Researcher: Which surface does this minibinder cover on its target, peptidoglycan-recognition protein 3-like isoform X1 from Macrosteles quadrilineatus?

The target sequence is: MFRRNNVNEDTSEEFAIIPRFEWSGTKIELYETKDLPIRPATIVYAASTHTGPCFDPLFCEGTLRFLQHKHFSRFPTDIRFNFMIGGDGRVYEGRGWMTPPRLAAFAVADAMRSILIGFVGMYKEDQLPDEMCSAANKLIEYGKRNNYIEQNCLYKSITDFTDKVGTPNPAEAKFVF

The starting binder is: MKEKVLEELLKRHPDIKAEDVKIKERIDEDYKGGLIVYEVTLSNDPNTKYYLFKVDGKFHEEIVRR

Predicted structure:
Amino acid sequence: MFRRNNVNEDTSEEFAIIPRFEWSGTKIELYETKDLPIRPATIVYAASTHTGPCFDPLFCEGTLRFLQHKHFSRFPTDIRFNFMIGGDGRVYEGRGWMTPPRLAAFAVADAMRSILIGFVGMYKEDQLPDEMCSAANKLIEYGKRNNYIEQNCLYKSITDFTDKVGTPNPAEAKFVF
Amino acid sequence: MKEKVLEELLKRHPDIKAEDVKIKERIDEDYKGGLIVYEVTLSNDPNTKYYLFKVDGKFHEEIVRR
């Protein structure tokens, strides 16, 4: 009865973005965008990576290196996502805040105003695990606080991201935060 | 269009000599409708590639180094 236990000013110490150099193979080409995207971003996209899920850091990092290699071999650029979230609950830096994502289903102009979050796994109509949703919310809150994401951004999801030129239905994202 | 790409490249990188430049048109199918991308290589710097493309009428550039 006395203590509300509250205490948990939880989010500040638990949130960190795993920097790219910690997971990336250093033999991957260095990528530099000379023309800055529009920031704060007005759209946050979410997509599955269309791989198996990962549940511990070693597997997640290995999966990210595989994705980077796969994305690189089609057009010699970098992993497509600005950030990736594993089933281990960690947020991994991909292209970061100031490099546009590669959106297979969208015009390049939309990519310039967007942040793309890749969720490691295959998540169709299924709900994301709570831990991954929580990580995504912390990332987006960080982005809004630091003026990388607009406060009233649109949320969208991509249902077919892989190697197809498709038309994702940009319905309101299931990852409403 | 290659002429305009060369002009833009040299404006952005004055130390590049036109004689060293090779431009190849590619299509990036990872964008809706395919994005025309001009891949630039230099005879004197084989480890660097320049990618020029247009977004809403303006040139954008990405540089990839090994």
């Amino acid at each position: 009865m006395f203590r509300r236990n509250n205490v948990n000013e939880d989010t500040s110490e638990e949130f960190a973005i795993i920097p790219r150099f910690e997971w990336s193979g250093t033999k991957i080409e260095l990528y530099e965008t000379k023309d800055l995207p529009i920031r704060p971003a007005t759209i946050v996209y979410a997509a599955s990576t269309h791989t198996g899920p990962c549940f511990d850091p070693l597997f997640c990092e290995g999966t990210l290196r595989f994705l980077q290699h796969k994305h690189f071999s089609r057009f010699p650029t970098d992993i497509r996502f600005n950030f990736m979230i594993g089933g281990d609950g960690r947020v991994y830096e991909g292209r970061g805040w100031m490099t546009p994502p590669r959106l297979a289903a969208f015009a390049v102009a939309d990519a310039m105003r967007s942040i793309l979050i890749g969720f490691v796994g295959m998540y169709k109509e299924d709900q994301l695990p709570d831990e991954m949703c929580s990580a995504a919310n912390k990332l987006i809150e960080y982005g809004k606080r630091n003026n990388y994401i607009e406060q009233n951004c649109l949320y969208k999801s991509i249902t077919d991201f892989t190697d197809k030129v498709g038309t994702p239905n940009p319905a309101e994202a299931k990852f409403v935060f | 269009m290659k002429e305009k790409v060369l002009e833009e490249l040299l404006k952005r990188h004055p130390d590049i000599k036109a004689e060293d430049v090779k431009i190849k048109e590619r299509i990036d199918e990872d964008y809706k409708g395919g994005l025309i991308v001009y891949e630039v290589t230099l005879s004197n710097d084989p480890n660097t590639k320049y990618y020029l493309f247009k977004v809403d009428g303006k040139f954008h550039e990405e540089i990839v180094r090994r």

Modeller: It covers loops and short helical stretches. The target's Phe75 lies against the binder's sheet, while its Arg74, Arg80 and Arg102 surround a binder aspartate. Target Phe106, Val108 and Met112 offer a hydrophobic surface, and the binder's last strand runs along target residues 30 to 35. All structures and binding outcomes here come from a prediction model, not from measurement.

Researcher: With that design as the baseline, does K32V/I63T bind more tightly?

Modeller: No, less tightly, by prediction. Binder Lys32, in a loop, packs on target Phe106 and hydrogen-bonds to it backbone to backbone. Ile63, in strand 4, pairs with the backbone of target Glu32 and touches target Lys34. The mutant has no reliable pose, so its contacts are unknown.

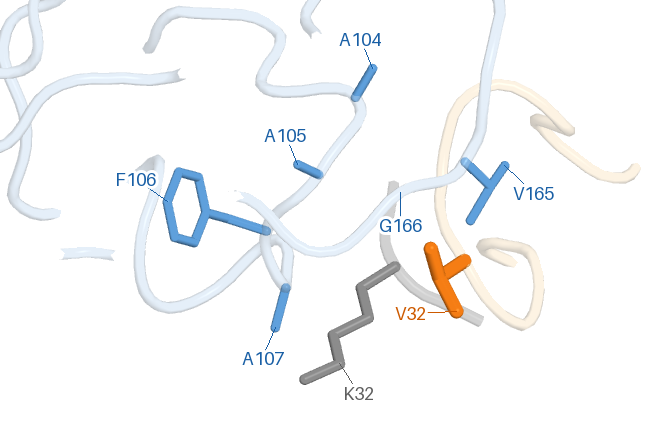
K32V overlaid on the earlier pose near target Phe106 and Ala107, with the old side chain gray, the new one orange and target residues blue. In every panel, a dashed line is a polar contact in that particular model; the text counts only contacts that most of the models share.

Researcher: What happens to affinity with K32I/I63Y?

Modeller: Predicted affinity falls, again without a trustworthy pose. Isoleucine, like valine, branches close to the backbone and might disturb the binder loop beside target Phe106, but replacing Ile63 could equally be responsible.

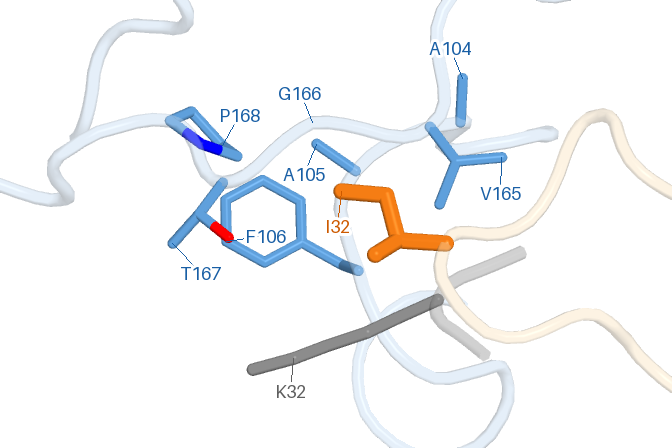
K32I overlaid on the earlier pose near target Ala104, Ala105 and Phe106.

Researcher: Verdict on D28G/Y31W?

Modeller: Detrimental, as modelled. Binder Asp28, in strand 1, touches target Phe75 and forms a salt bridge with Arg102. The binder's loop residue Tyr31 rests against target Arg102, Val108 and Ala111. Glycine removes the charge and tryptophan needs more room, but the pose is too uncertain to show what matters.

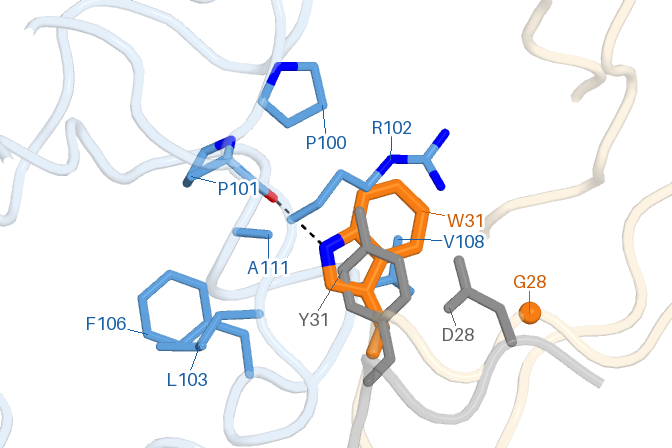
Y31W and D28G, with target Arg102, Val108 and Ala111.

Researcher: Does K32L/K49H/Y51L improve or worsen binding?

Modeller: It improves predicted binding and becomes the baseline. Binder Leu32 keeps the backbone bond and packing with target Phe106, whose ring plausibly suits an uncharged neighbour. In strand 3, position 49 has no steady contact before or after, and Leu51 only grazes target Phe75, where tyrosine packed. Binder Glu62 switches its hydrogen bond from target Tyr31 to Thr77. No single mutation can take the credit.

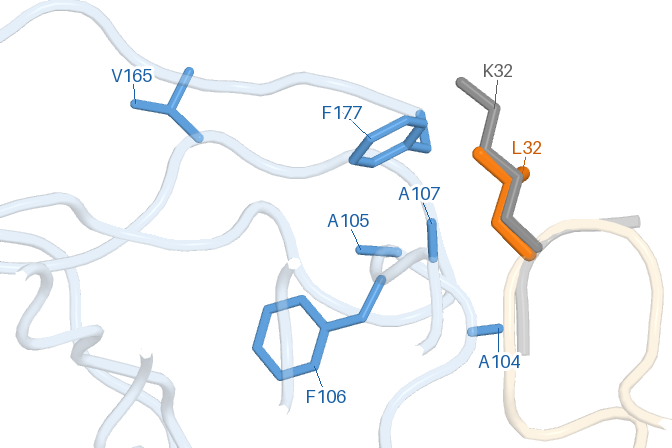
K32L, with target Ala104, Phe106 and Phe177.

Researcher: Is L32V/L51W stronger or weaker?

Modeller: Weaker in the prediction, with no dependable pose. Valine again replaces a binder residue that fits against target Phe106. Tryptophan may also be too bulky where Leu51 skims target Phe75, Pro76 and Thr77.

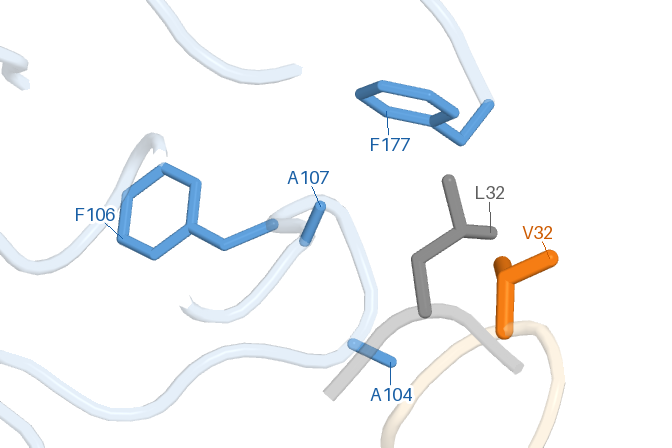
L32V overlaid on the earlier pose near target Phe106 and Phe177.

Researcher: Does D28N/R66Y bind more tightly than the baseline?

Modeller: No, it is expected to bind less tightly. Binder Asn28 still touches target Phe75 but, being neutral, loses the salt bridge to Arg102. At the binder's tail, Tyr66 packs on target Phe72 as arginine does. Binder Val64 also leaves target Thr77. Either lost charge might contribute.

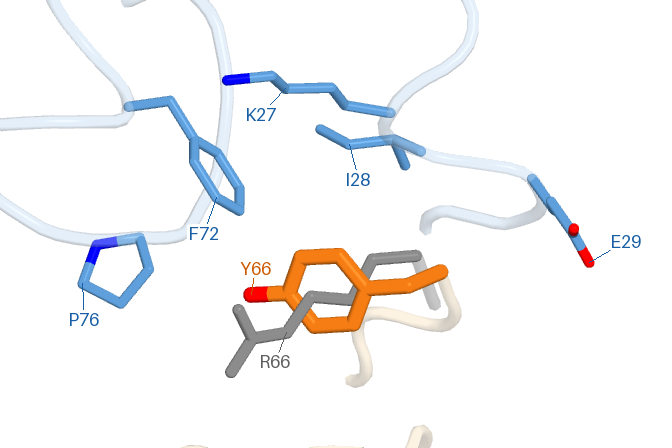
R66Y, with target Glu29, Phe72 and Pro76.

Researcher: How does affinity respond to L32N/R65F?

Modeller: Computed affinity falls sharply, and no convincing pose emerges. Asparagine puts a polar group where binder Leu32 meets target Phe106. In strand 4, Arg65 pairs with the backbone of target Leu30 and forms a salt bridge with target Glu32, a bridge phenylalanine cannot make.

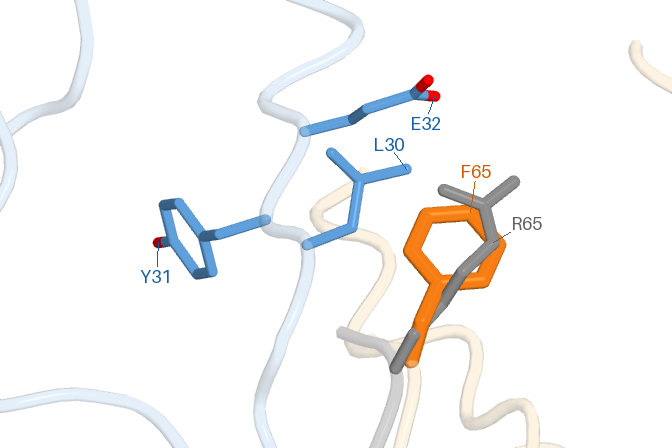
R65F, with target Leu30, Tyr31 and Glu32.

Researcher: Your verdict on L35I/V55G?

Modeller: Predicted to be detrimental. Binder Leu35, in strand 2, packs on target Val108, whereas isoleucine makes no steady contact. Val55, in strand 3, covers target Val108, Ala109 and Met112, but glycine only brushes Val108. Binder Tyr31 also loses a hydrogen bond to the backbone of target Pro101. A new backbone bond from Arg65 to target Glu29 apparently cannot offset the thinner hydrophobic cover.

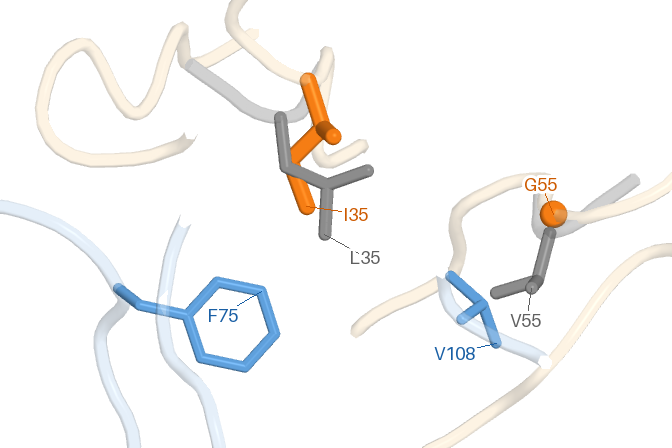
V55G and L35I near target Phe75 and Val108, with the old binder overlaid on the new pose.

Researcher: Does D30H/L35H/F59L help or hurt?

Modeller: It worsens modelled binding. The binder's loop residue Asp30 forms salt bridges with target Arg74, Arg80 and Arg102, plus a backbone bond with Ala104. Histidine merely leans on Arg74, and the neighbouring Tyr31 and Leu32 lose their bonds to target Pro101 and Phe106. His35 still touches target Val108, and position 59 goes from no steady contact to grazing target Asp35. Losing an acid among arginines is the likeliest cause.

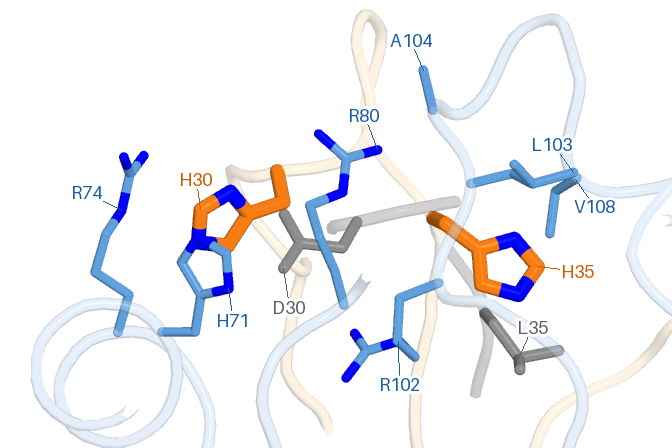
D30H and L35H, with target Arg74, Arg80, Arg102 and Val108.

Researcher: Stronger or weaker for L52F/E61T?

Modeller: Stronger, by prediction, so both mutations enter the baseline. Binder Glu61, in strand 4, hydrogen-bonds to target Asp35 but also brings like charges together. Threonine gives up that bond and only skims target residues 31 to 33, so relief of repulsion may explain the gain. Position 52, in strand 3, makes no steady target contact either way. Binder Leu51, Val64 and Arg65 gain packing on target Phe75, Ile28 and Glu29, respectively.

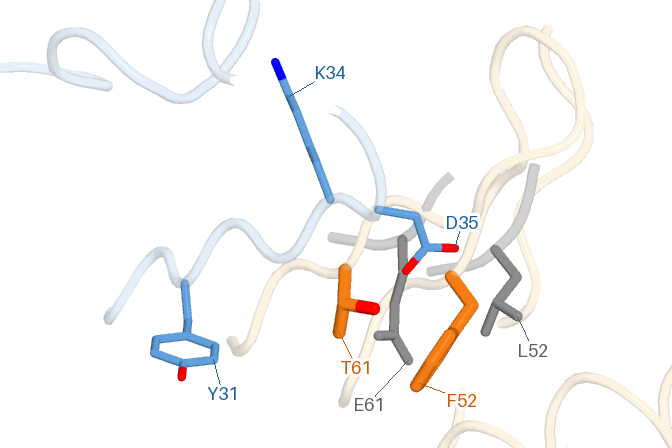
E61T and L52F, with target Tyr31, Lys34 and Asp35.

Researcher: Is binding tighter with R26V/D56E/R66Q?

Modeller: No, it is predicted to be far weaker. Binder Arg26, in strand 1, spans target Phe75 and Pro76, while valine reaches only Phe75. Gln66 keeps target Phe72 but loses Thr26. Glu56, at a loop position previously without steady contact, grazes target Ala109 and Arg113. Binder His49, Val64 and Arg65 lose packing too, suggesting that the long arginines help seat this side of the interface.

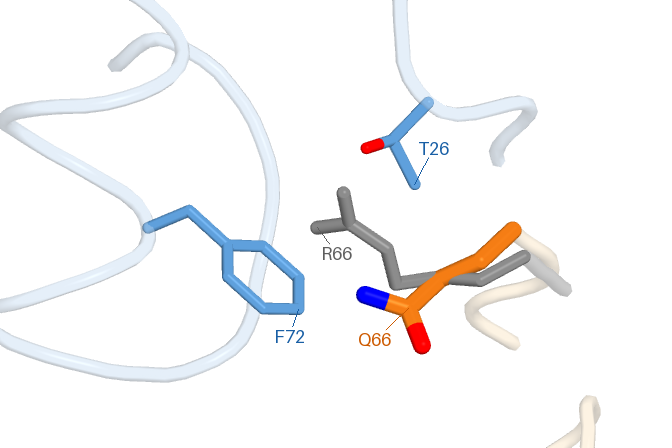
R66Q, with target Thr26 and Phe72.

Researcher: What does L32Y/K58R/R66Y do to affinity?

Modeller: Expected affinity drops steeply. Binder Tyr32 retains leucine's backbone bonds to target Ala104 and Phe106, and its packing, so those contacts don't explain the drop. In strand 4, Arg58 loses lysine's contact with target Asp35. Tyr66 loses target Thr26, and binder His49 lets go of target Phe72 and the Pro76 backbone. Replacing Arg66 again accompanies a loss, though never in isolation.

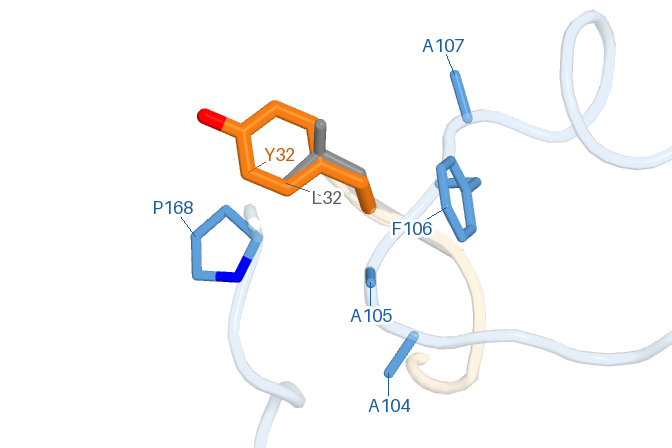
L32Y, with target Ala104, Phe106 and Pro168.

Researcher: And the verdict on V37T/D56E/H60Y?

Modeller: Beneficial in the model, and all three mutations join the baseline. In strand 4, binder His60 only brushes target Thr33 and Met112, whereas the larger tyrosine packs on Leu36 and Met112, plausibly filling out that hydrophobic patch. Thr37, in strand 2, keeps valine's contact with target Phe75, and Leu51 gains target Thr77. Glu56 just grazes target Ala109 and also appears in a losing mutant, so its contribution is unclear.

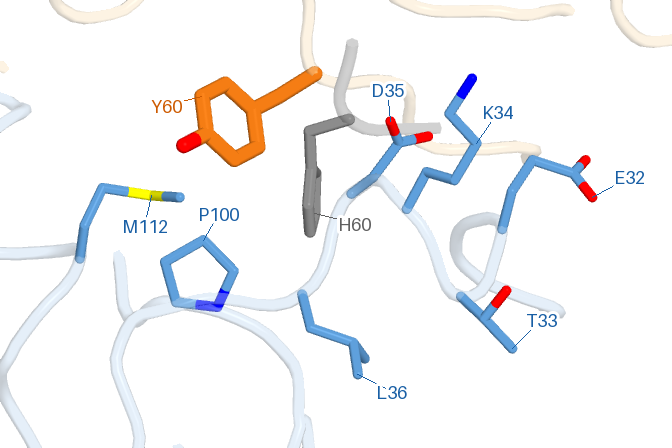
H60Y, with target Thr33, Leu36 and Met112.

Researcher: Can you tell me whether D28S/L32F improves or worsens binding?

Modeller: Neither; the prediction looks neutral, and the baseline stays. Binder Ser28 keeps target Phe75 but loses the Arg102 salt bridge, while binder Glu62 gains one there, perhaps compensating. Phe32 keeps the backbone bonds without leucine's packing on target Phe106, and Asp30 loses its bridge to target Arg74. So Asp28's charge appears dispensable in this setting.

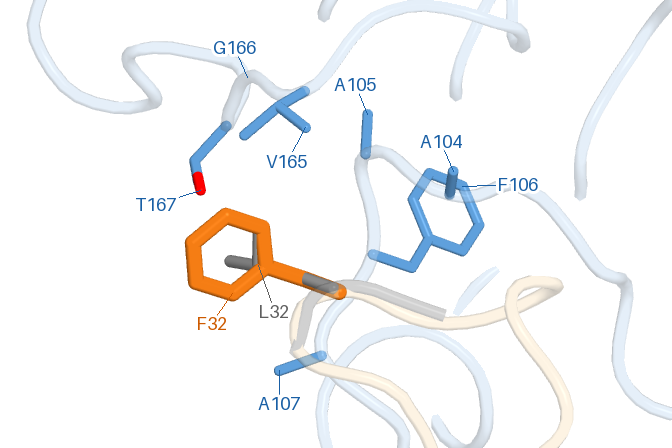
L32F, with target Ala104, Phe106 and Val165.

Researcher: Is L51Q/F59W/T61A the stronger or weaker binder?

Modeller: Weaker, as computed. Binder Gln51 keeps target Phe75 and trades leucine's Thr77 packing for a hydrogen bond to the Pro76 backbone. Ala61 gains packing and a backbone bond with target Tyr31, while position 59 still has no steady contact. Binder Leu32 loses its bond to target Ala104. These mixed changes don't clearly explain the result.

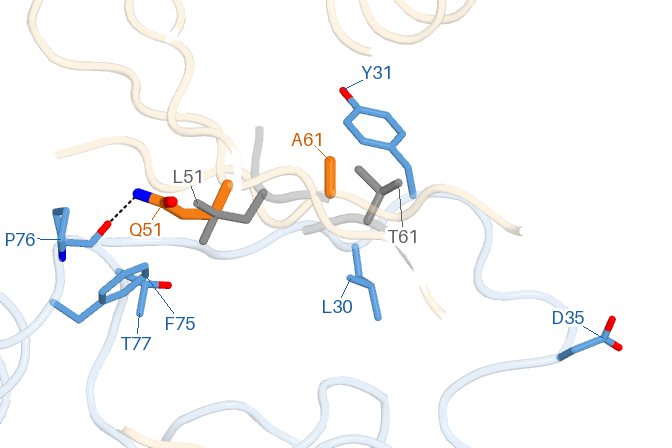
L51Q and T61A, with target Tyr31, Phe75, Pro76 and Thr77.

Researcher: Does R12A/Y31K/L35N tighten binding?

Modeller: No, predicted binding is much weaker, and the pose shifts. Binder Lys31 just skims target Ala104, giving up tyrosine's bond to Pro101 and its packing on Arg102, Val108 and Ala111. Asp30 loses its bridges to target Arg80 and Arg102, although Asp28 picks up Arg80. Asn35 still touches target Val108, and helix position 12 has no steady contact either way. A positive charge probably sits poorly beside these arginines.

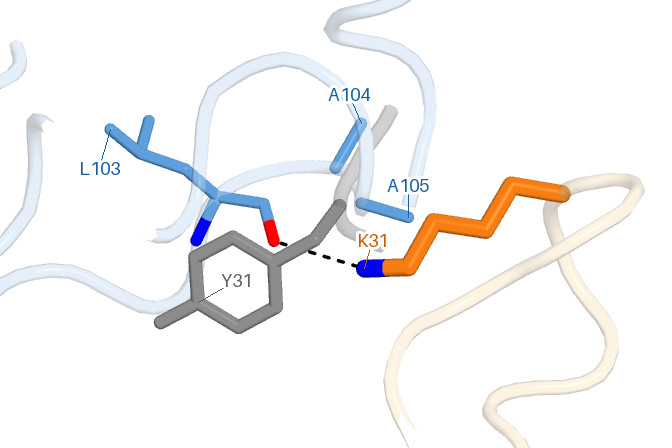
Y31K near target Leu103, Ala104 and Ala105, with the old binder overlaid on the new pose.

Researcher: What happens to affinity with Y31M/H49Y?

Modeller: Modelled affinity falls a long way. Binder Tyr49 keeps histidine's contacts with target Phe72 and Pro76. Met31 packs on target Arg102, Leu103 and Val108, but loses Ala111 and the Pro101 bond. Asp30 again loses target Arg102, and new salt bridges from Asp28 and Glu62 don't rescue the mutant. I infer that Tyr31's ring and hydroxyl help position this binder loop.

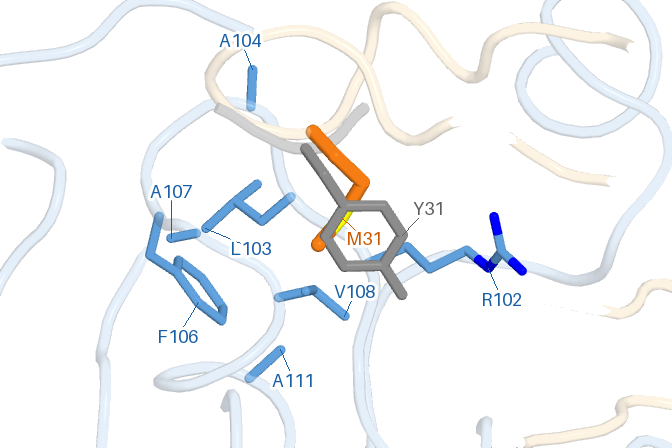
Y31M, with target Arg102, Leu103, Val108 and Ala111.

Researcher: Which design is best overall?

Modeller: The one carrying K32L/V37T/K49H/Y51L/L52F/D56E/H60Y/E61T. It has a confident interface and is predicted to bind far better than the starting design.

Its sequence is: MKEKVLEELLKRHPDIKAEDVKIKERIDEDYLGGLITYEVTLSNDPNTHYLFFKVEGKFYTEIVRR

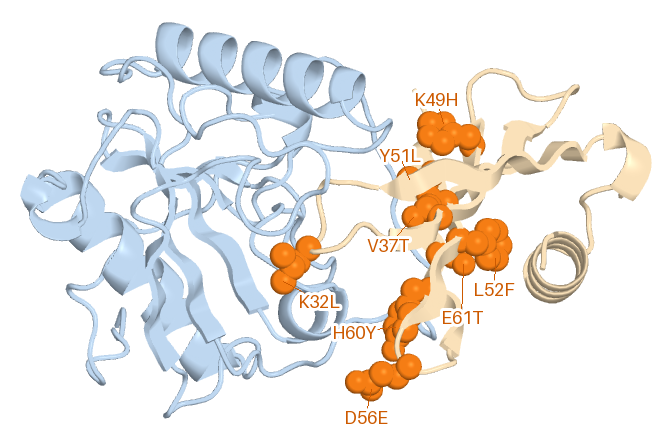
The final complex, with the target pale blue, the binder pale orange and side chains that differ from the start as orange spheres.

Researcher: What does this target want from a binder?

Modeller: The predictions favor a binder loop with Asp30 among the target's arginines, Tyr31 reaching target Pro101 and Val108, and Leu32 against target Phe106, with backbone bonds holding the loop in place. They favor hydrophobic cover of target Val108 and Met112 by binder Leu35, Phe53, Val55 and Tyr60. Around target Phe72, Phe75 and Pro76, they favor the binder's long Arg26 and Arg66, alongside His49 and Leu51.

They argue against replacing binder Asp30 or Tyr31, putting valine, isoleucine or asparagine at 32, stripping the side chain from 55, or placing an acid at 61 beside target Asp35. Every mutant combines mutations, so each preference remains an inference.